# Substitutions in an antibody Fv against archaeal ribosomal protein uL23

The target is the archaeal large ribosomal subunit protein uL23: MEKKARPASVWGAKKSAGRAAGRAETSSSFDPYAVLKAPLSTEKSIRQIEFENKLVFAVDRSATKRDVKRAVEQLFKVKVAAVNIQNAFQGTKRAYVRLASGSLASDVSADLGLI

The starting Fv, with heavy (HC) and light (LC) chains each numbered sequentially, is: VH: QVQLVQSGAEVKKPGSSVKVSCKASGYTFTDNLIHWVRQAPGQGLEWIGYIDIEFGTAEYNQKFKDKATITADESTNTAYMELSSLRSEDTAVYYCAREYGGFSYWGQGTLVTVSS VL: DIQMTQSPSTLSASVGDRVTITCSASSSVKVLHWYQQKPGKAPKLLIYTASNLQSGVPARFSGSGSGTEFTLTISSLQPDDFATYYCHQESIDTSTFGQGTKVEVK

This is the structural model for those sequences.
């Protein structure tokens, strides 16, 4: 039986597909992948998905709460209720994104392969 | 302790407008949506819309799109709902509610009575 | 729009009874909540997202279901549980309550 190769990452595949689909917009076009750098799949972030309806992303250093909300809503077709940004040491930035109760963080996380 | 305190009862004539307030405390006001729900006497619950406090954008039940205007003031932690062109069928108790895993916290309700 | 239909509309029960209320959706629903309301009071959230018990709600309340069919169960009815119960669906663009189920003294 041939062993199937693991996919490199669902996030990487989605990012490549999104950019390749010709989101050829004007210079004013919004690129959500310029904002969202990677989803986080730590034990804590997985608990937040289940218990707090939250997603956690590493985000661009210049990202604002509005940028993150817009990127998440555009990419996942969900409604964001709140965004909290944590600036970590060494210039890393995380965004904690709570979805409105009509949207499930667990569905988004399953689509991303995090759970 | 999360609290939503609404403005007092109103009696209005047909064709006028009313603005109901909902003052929030006990949490960061921009962290959650505020919804508005009405209940006519002896009737069930009917969703009106919500406001995204952080960005000041509102979404409405199509039925209320030309009736209700939902706003918020971050400096006073207060959400507002204005109803225009009031008719007798708009007589109801109006609730604000904070969304957090469902509508987990509700205001006490504001009775709006529309009569000639 | 998604229509939510509760059954029964009115239910007569005695203290200690197991009470089951159903909520049917006109199309599939992922997010459904249950509320209790007493006369003159605001609704109180009991169950969120079909089966999660809200903090401070007694363990005799439970919710189940998915898709188009959902149930609220009170395992042993208490005097404090005589009230009207509402199901509530949320989606990205709509929010709909069922018409309510009144649980009253037999």
């Amino acid at each position: 039986m041939e062993k199937k190769a693991r996919p490199a990452s669902v996030w990487g595949a989605k990012k490549s597909a999104g950019r390749a689909a010709g989101r050829a917009e004007t210079s004013s076009s919004f690129d959500p992948y310029a904002v969202l750098k990677a989803p986080l799949s730590t034990e804590k972030s997985i608990r937040q998905i289940e218990f707090e309806n939250k997603l956690v992303f590493a985000v661009d250093r210049s990202a604002t709460k509005r940028d993150v909300k817009r990127a998440v809503e555009q990419l996942f077709k969900v409604k964001v209720a709140a965004v909290n940004i944590q600036n970590a040491f060494q210039g890393t930035k995380r965004a904690y994104v709570r979805l409105a109760s009509g949207s499930l963080a667990s569905d988004v996380s399953a689509d991303l392969g995090l759970i | 302790q999360v609290q939503l305190v609404q403005s007092g009862a109103e009696v209005k004539k047909p064709g006028s407008s009313v603005k109901v307030s909902c003052k929030a405390s006990g949490y960061t006001f921009t962290d959650n949506l505020i919804h508005w729900v009405r209940q006519a006497p002896g009737q069930g619950l009917e969703w009106i819309g919500y406001i995204d406090i952080e960005f000041g954008t509102a979404e409405y039940n199509q039925k209320f799109k030309d009736k209700a205007t939902i706003t918020a003031d971050e400096s006073t932690n207060t959400a507002y709902m204005e109803l225009s062109s009031l008719r007798s069928e708009d007589t109801a108790v109006y609730y604000c509610a904070r969304e957090y895993g469902g509508f987990s916290y509700w205001g006490q309700g504001t009775l709006v009575t529309v009569s000639s | 729009d998604i229509q939510m239909t509760q059954s029964p509309s009115t239910l007569s029960a005695s203290v200690g009874d197991r009470v089951t209320i159903t909520c049917s959706a006109s199309s599939s629903v992922k997010v459904l909540h249950w509320y209790q309301q007493k006369p003159g009071k605001a609704p109180k959230l009991l169950i969120y997202t079909a089966s999660n018990l809200q903090s401070g709600v007694p363990a005799r309340f439970s919710g189940s279901g998915s898709g188009t069919e959902f149930t609220l169960t009170i395992s042993s009815l208490q005097p404090d549980d005589f009230a009207t119960y509402y199901c509530h669906q949320e989606s990205i663009d709509t929010s709909t309550f069922g018409q309510g189920t009144k649980v009253e003294v037999k």

All structures and effects described here come from computation, and none has been measured experimentally.

## The heavy-chain loops and neighbouring light-chain positions

The first design substitutes G to N at HC position 101 and S to D at LC position 91. Predicted affinity is much higher, and this design becomes the parent. Before and after, these positions only graze target S101 and G102, respectively. The gain may be indirect: HC D52 acquires a salt bridge to target K79, and HC E99 trades a hydrogen bond to target S101 for a bridge to R98.

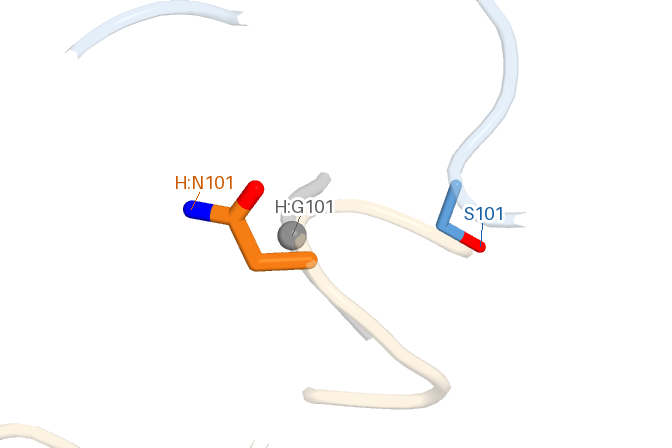
G to N at HC position 101 beside target S101, with old side chains gray, new ones orange and target residues blue. Each close-up shows one of several predicted models, with close polar atoms joined by dashes; the text counts only contacts that most of the models share.

Substituting L to Y at HC position 33 and E to K at HC position 54 lowers predicted affinity sharply. In the parent, the leucine rests against target A81 and the glutamate pairs with target K65. The variant cannot be placed reliably, but crowding by tyrosine and repulsion between lysines are both plausible.

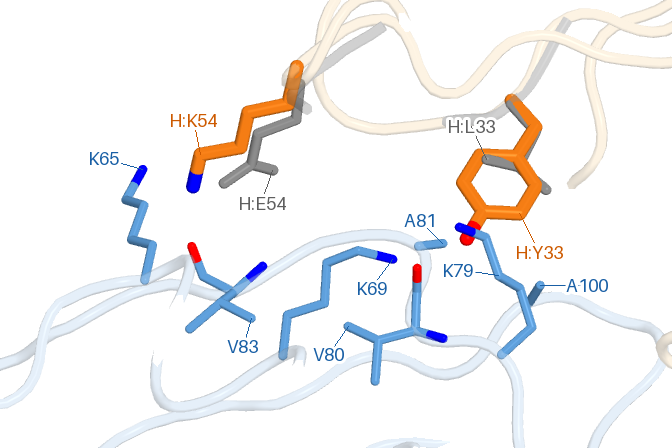
HC Y33 and K54 overlaid on the parent's pose, near target K65, K79 and A81.

With N to L at HC position 101 and V to R at LC position 31, predicted affinity is much lower. The asparagine only skims target S101, whereas the valine lies against target G102 and L104. A long, charged arginine may suit that nonpolar patch poorly, though the new complex is too uncertain to confirm it.

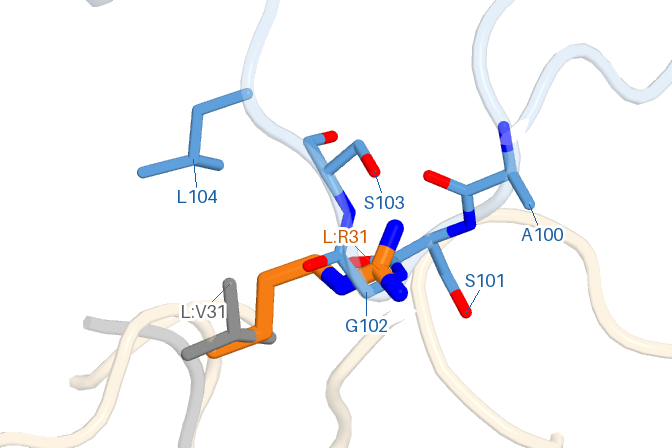
V to R at LC position 31, overlaid on the parent's pose near target G102 and L104.

The next design carries E to F at HC position 99 and G to Q at HC position 102. Its predicted affinity is far lower, and its orientation is unresolved. Phenylalanine cannot reproduce the glutamate's salt bridge to target R98 or its hydrogen bond to the S101 backbone, a likely cost.

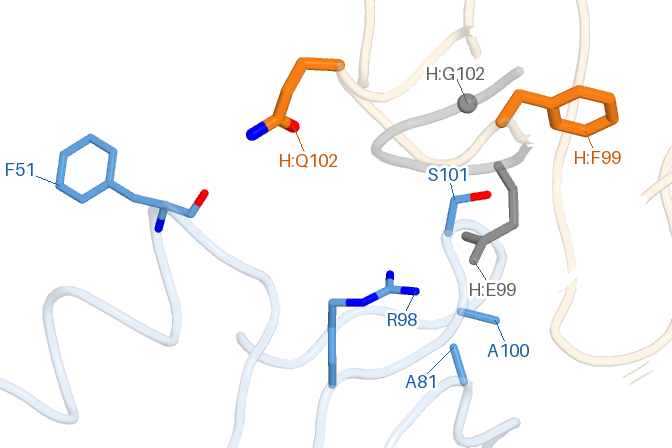
HC F99 and Q102 overlaid on the parent's pose, near target R98, A100 and S101.

Combining K to N at LC position 30 with E to T at LC position 90 gives much lower predicted affinity. The lysine's salt bridge to target D107 becomes a hydrogen bond, with added contact to L104. Threonine bonds to the target G102 backbone but lacks the glutamate's bond to S101, and HC E99 loses its bridge to target R98. The new contacts apparently fail to compensate.

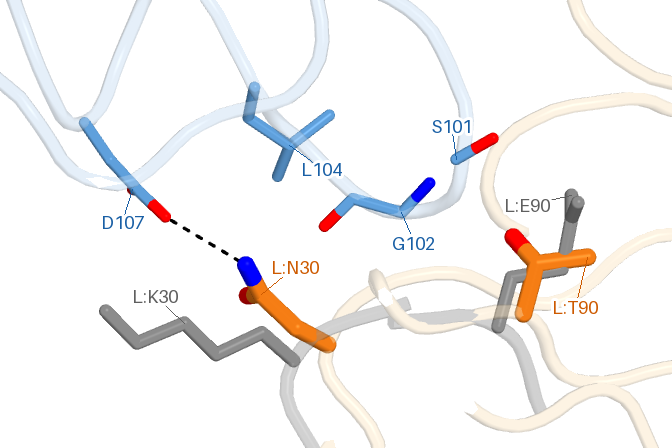
The substituted LC N30 and T90 with target S101, G102, L104 and D107.

## Around target R98 and the K65–K69 helix

When N to Y at HC position 32 accompanies Y to G at HC position 100, predicted affinity is higher, and both substitutions pass into the new parent. Packing against target R98 shifts from HC position 100 to HC Y32, whose ring suits arginine's broad side chain. HC L33 also reaches target A100, and LC I92 reaches target K77. The loops may settle closer, although neither substitution can be credited alone.

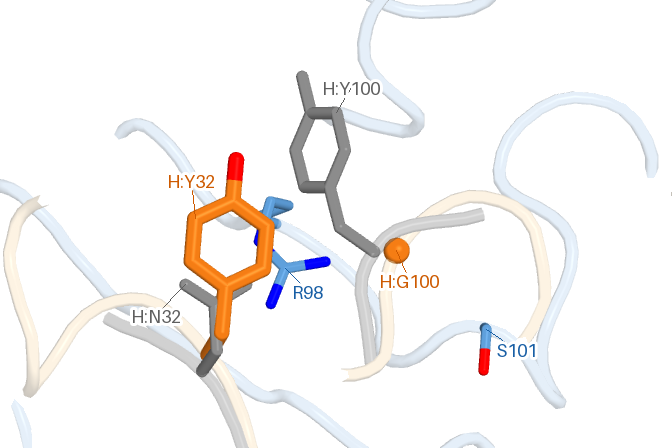
The substituted HC Y32 and G100 with target R98 and S101.

A design with F to L at HC position 55 and G to D at HC position 102 has much lower predicted affinity. Phenylalanine spans target K65, R66 and K69. Leucine adds a backbone hydrogen bond to R66 but leaves K65, which also loses its bridge to HC E54. Because HC position 102 remains peripheral, poorer coverage of the helix is a reasonable explanation.

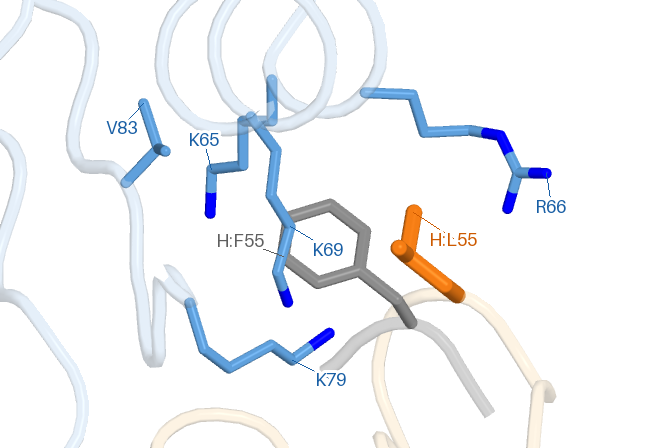
F to L at HC position 55, facing target K65, R66 and K69.

Shortening two side chains, L to V at HC position 33 and E to D at HC position 99, makes predicted affinity far lower. Of the leucine's target partners K79, A81 and A100, valine retains only A81. Aspartate still bonds to the target S101 backbone but loses R98 and A100, suggesting that reach matters as well as charge.

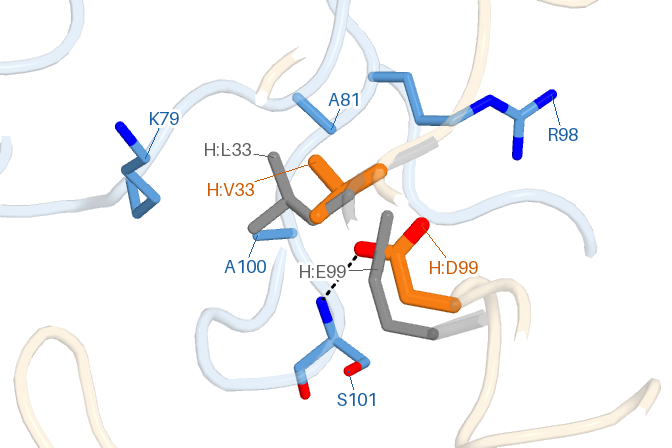
The substituted HC V33 and D99 with target K79, A81, R98, A100 and S101.

For L to N at HC position 33 with E to L at LC position 90, predicted affinity is much lower. No dependable complex emerges. Asparagine is presumably a poor match for the target alanines, while leucine cannot supply the glutamate's hydrogen bond to target S101.

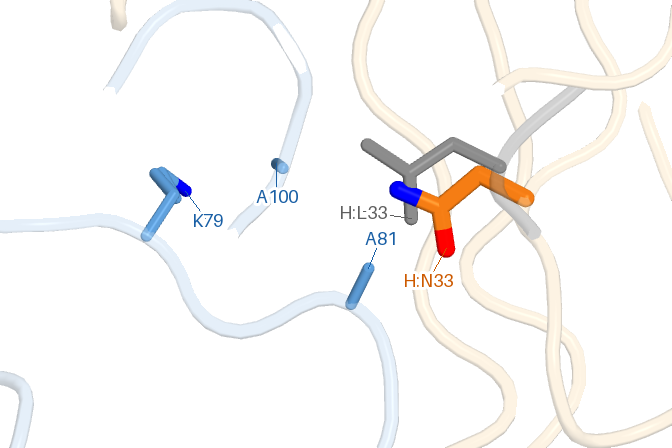
L to N at HC position 33, near target K79, A81 and A100.

Pairing E to A at HC position 54 with E to D at HC position 99 lowers predicted affinity. Alanine gives up the bridge to target K65 and a hydrogen bond to the V83 backbone. Aspartate again misses target R98 and now only brushes A100 and S101, which supports the argument from reach without isolating it.

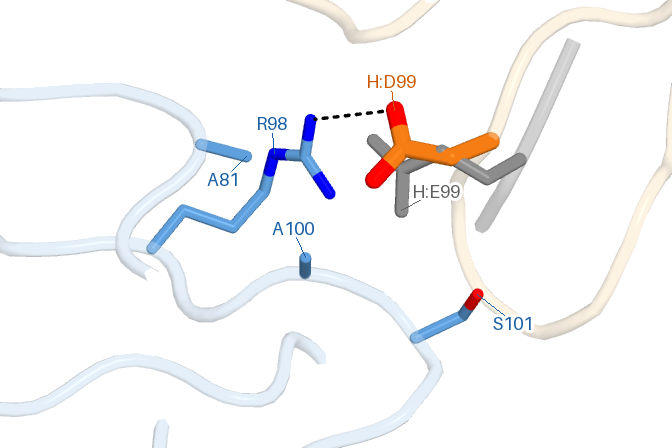
E to D at HC position 99, near target A81, R98, A100 and S101.

## The target K77–K79 loop and its surroundings

Substitutions of E to I at HC position 99 and I to T at LC position 92 leave predicted affinity far lower. The binding geometry is uncertain. The design removes both the charge that pairs with target R98 and some of the hydrophobic surface that meets target K77 and V78, and either could contribute.

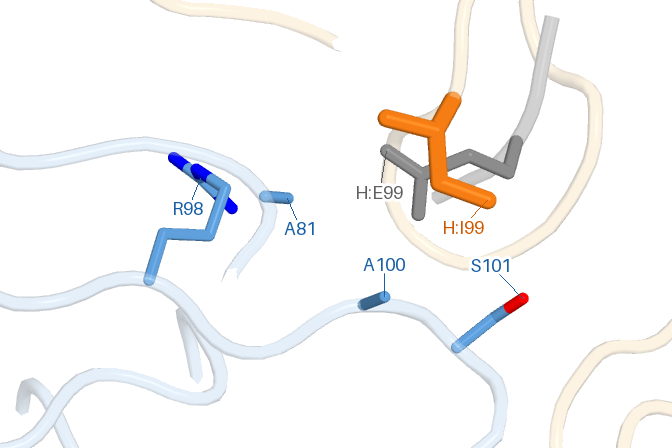
E to I at HC position 99, near target A81, R98, A100 and S101.

Another design joins Y to D at HC position 50 with K to V at LC position 30. Predicted affinity is much lower, with no trustworthy placement. The parent's tyrosine lies along target K79 and its lysine pairs with target D107, so lost packing and lost charge pairing are both candidates.

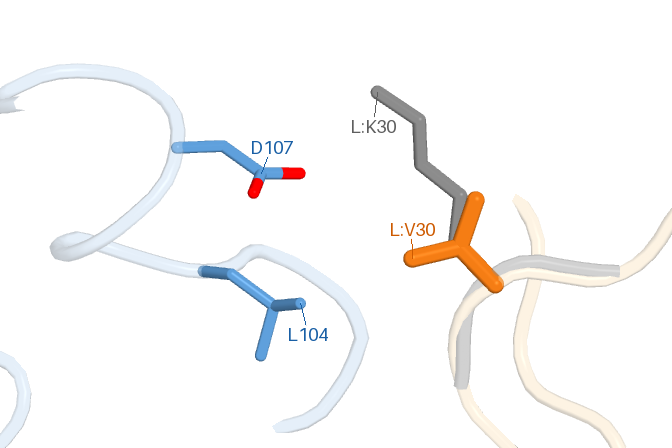
K to V at LC position 30, overlaid on the parent's pose near target L104 and D107.

With G to H at HC position 102 and I to V at LC position 92, predicted affinity falls steeply. Histidine, like glycine, hardly engages target S101. The shorter valine keeps target V78 but loses K77, and HC L33 withdraws from target K79 and A100, suggesting a disturbance beyond the substituted sites.

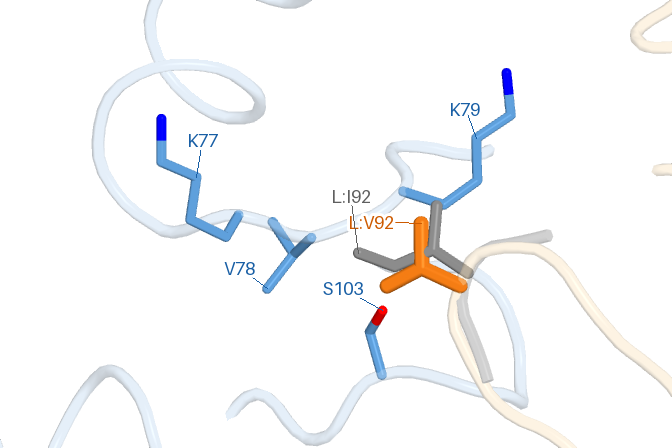
I to V at LC position 92, beside target K77, V78 and K79.

After substitution of D to E at HC position 31 and D to T at LC position 91, predicted affinity is essentially unchanged, and the parent is retained. HC position 31 adds contact with target A82 and keeps its hydrogen bond to R98, which uses the binder's backbone. LC position 91 still only grazes target G102. Neither aspartate appears essential here.

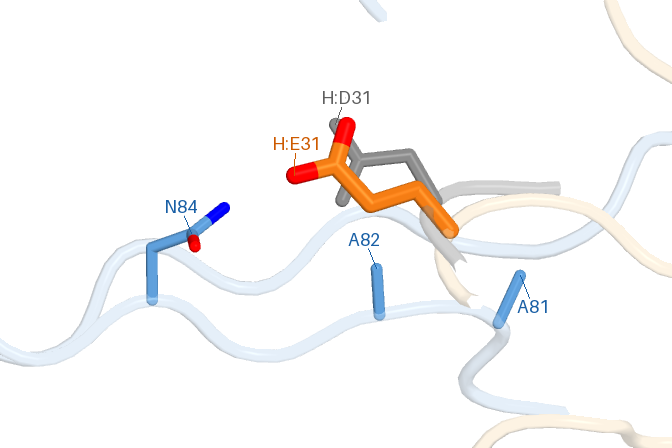
D to E at HC position 31, beside target A81, A82 and N84.

## The CDR-H1 and CDR-H2 surface

Introducing D to Y at HC position 52 and F to W at HC position 55 yields much lower predicted affinity. Tryptophan keeps the helix contacts and extends to target V80, A82 and V83. Tyrosine touches target K79 and A81 but forfeits the aspartate's salt bridges to K69 and K79. Added aromatic surface seems not to replace charge pairing.

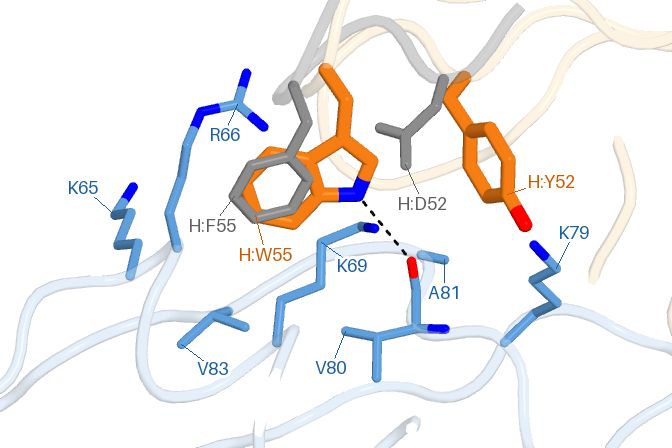
The substituted HC Y52 and W55 with target K65, R66, K69, K79 and V83.

The design with Y to N at HC position 32 and G to D at HC position 100 is far lower in predicted affinity. Neither position now offers a ring to target R98, and HC L33 loses target K79 and A100. Leaving the arginine uncovered may explain this, though the aspartate, which forms no bridge to it, could carry its own cost.

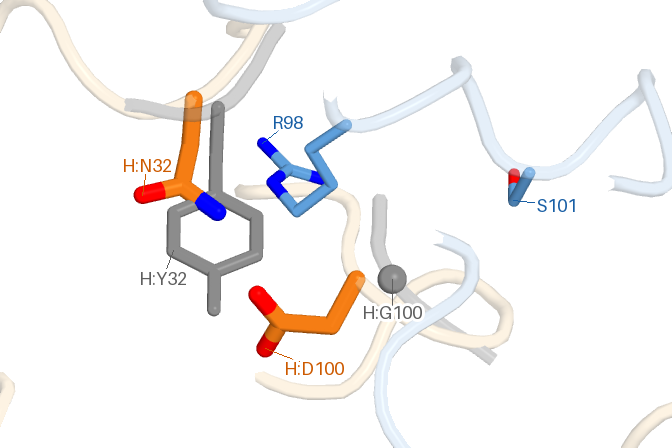
The substituted HC N32 and D100 with target R98 and S101.

Substituting Y to E at HC position 50 and F to Y at HC position 55 greatly lowers predicted affinity. Glutamate replaces packing against target K79 with a salt bridge, but HC D52 loses its own bridge to that lysine. Tyrosine bonds to the target R66 backbone, while both it and HC E54 disengage from target K65. The new interactions seem to displace existing ones.

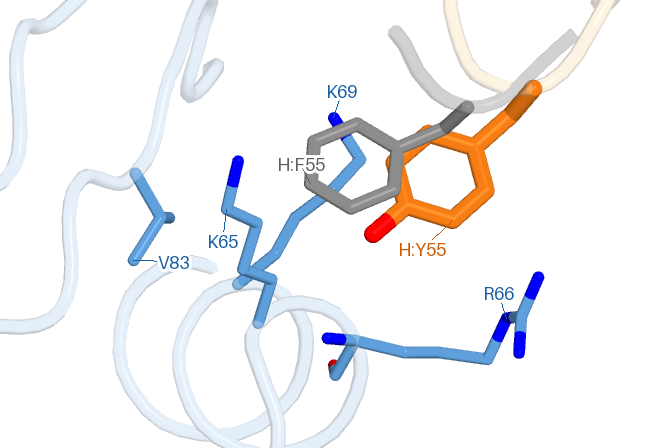
F to Y at HC position 55, facing target K65, R66, K69 and V83.

With L to A at HC position 33 and G to D at HC position 102, predicted affinity is much lower. The complex is not modelled reliably. Alanine is probably too small to span target K79, A81 and A100, and replacing glycine may strain CDR-H3.

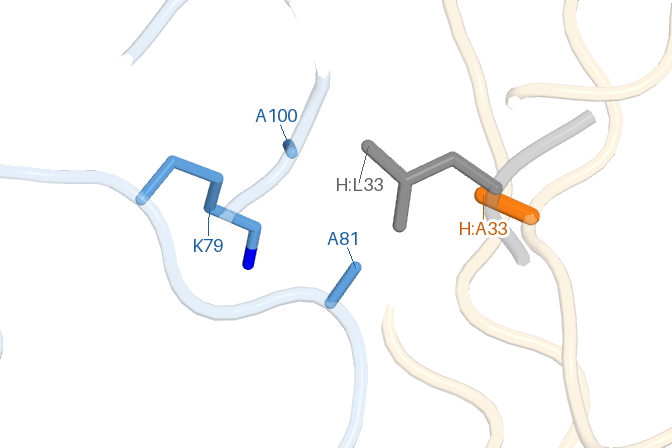
L to A at HC position 33, overlaid on the parent's pose near target K79, A81 and A100.

## The interface as a whole

The best design carries G to N at HC position 101, S to D at LC position 91, N to Y at HC position 32 and Y to G at HC position 100. Its predicted affinity is much higher than that of the starting Fv, and its interface is modelled with confidence.

Its sequence is: VH: QVQLVQSGAEVKKPGSSVKVSCKASGYTFTDYLIHWVRQAPGQGLEWIGYIDIEFGTAEYNQKFKDKATITADESTNTAYMELSSLRSEDTAVYYCAREGNGFSYWGQGTLVTVSS VL: DIQMTQSPSTLSASVGDRVTITCSASSSVKVLHWYQQKPGKAPKLLIYTASNLQSGVPARFSGSGSGTEFTLTISSLQPDDFATYYCHQEDIDTSTFGQGTKVEVK

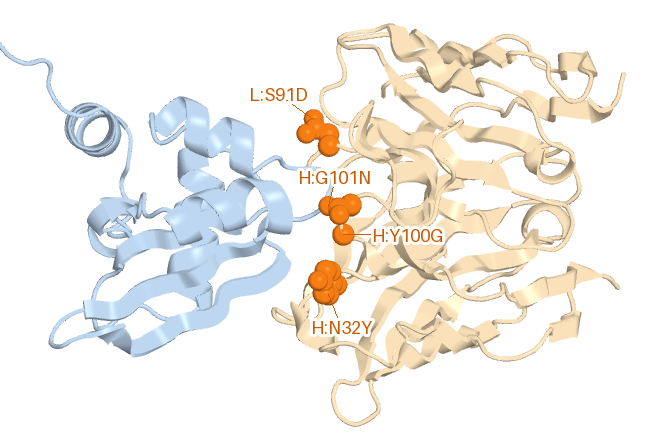
The final complex, with the target pale blue, the binder pale orange and side chains that differ from the start as orange spheres.

Because substitutions come in pairs, preferences at single positions remain inferences. The predictions favor acidic side chains facing the target's basic residues: HC D52 for K69 and K79, HC E54 for K65, and the full length of HC E99 for R98. They also favor LC K30 opposite target D107 and LC E90 hydrogen-bonded to target S101.

Around these polar contacts, they favor rings at HC Y32, Y50 and F55, against target R98, K79 and the helix, respectively. Aliphatic side chains complete the fit, with HC L33 at target A81 and A100, LC V31 at target L104, and LC I92 at target K77 and V78. The predictions disfavor resizing these residues or making them polar, exchanging salt bridges for bulk, and replacing HC G102.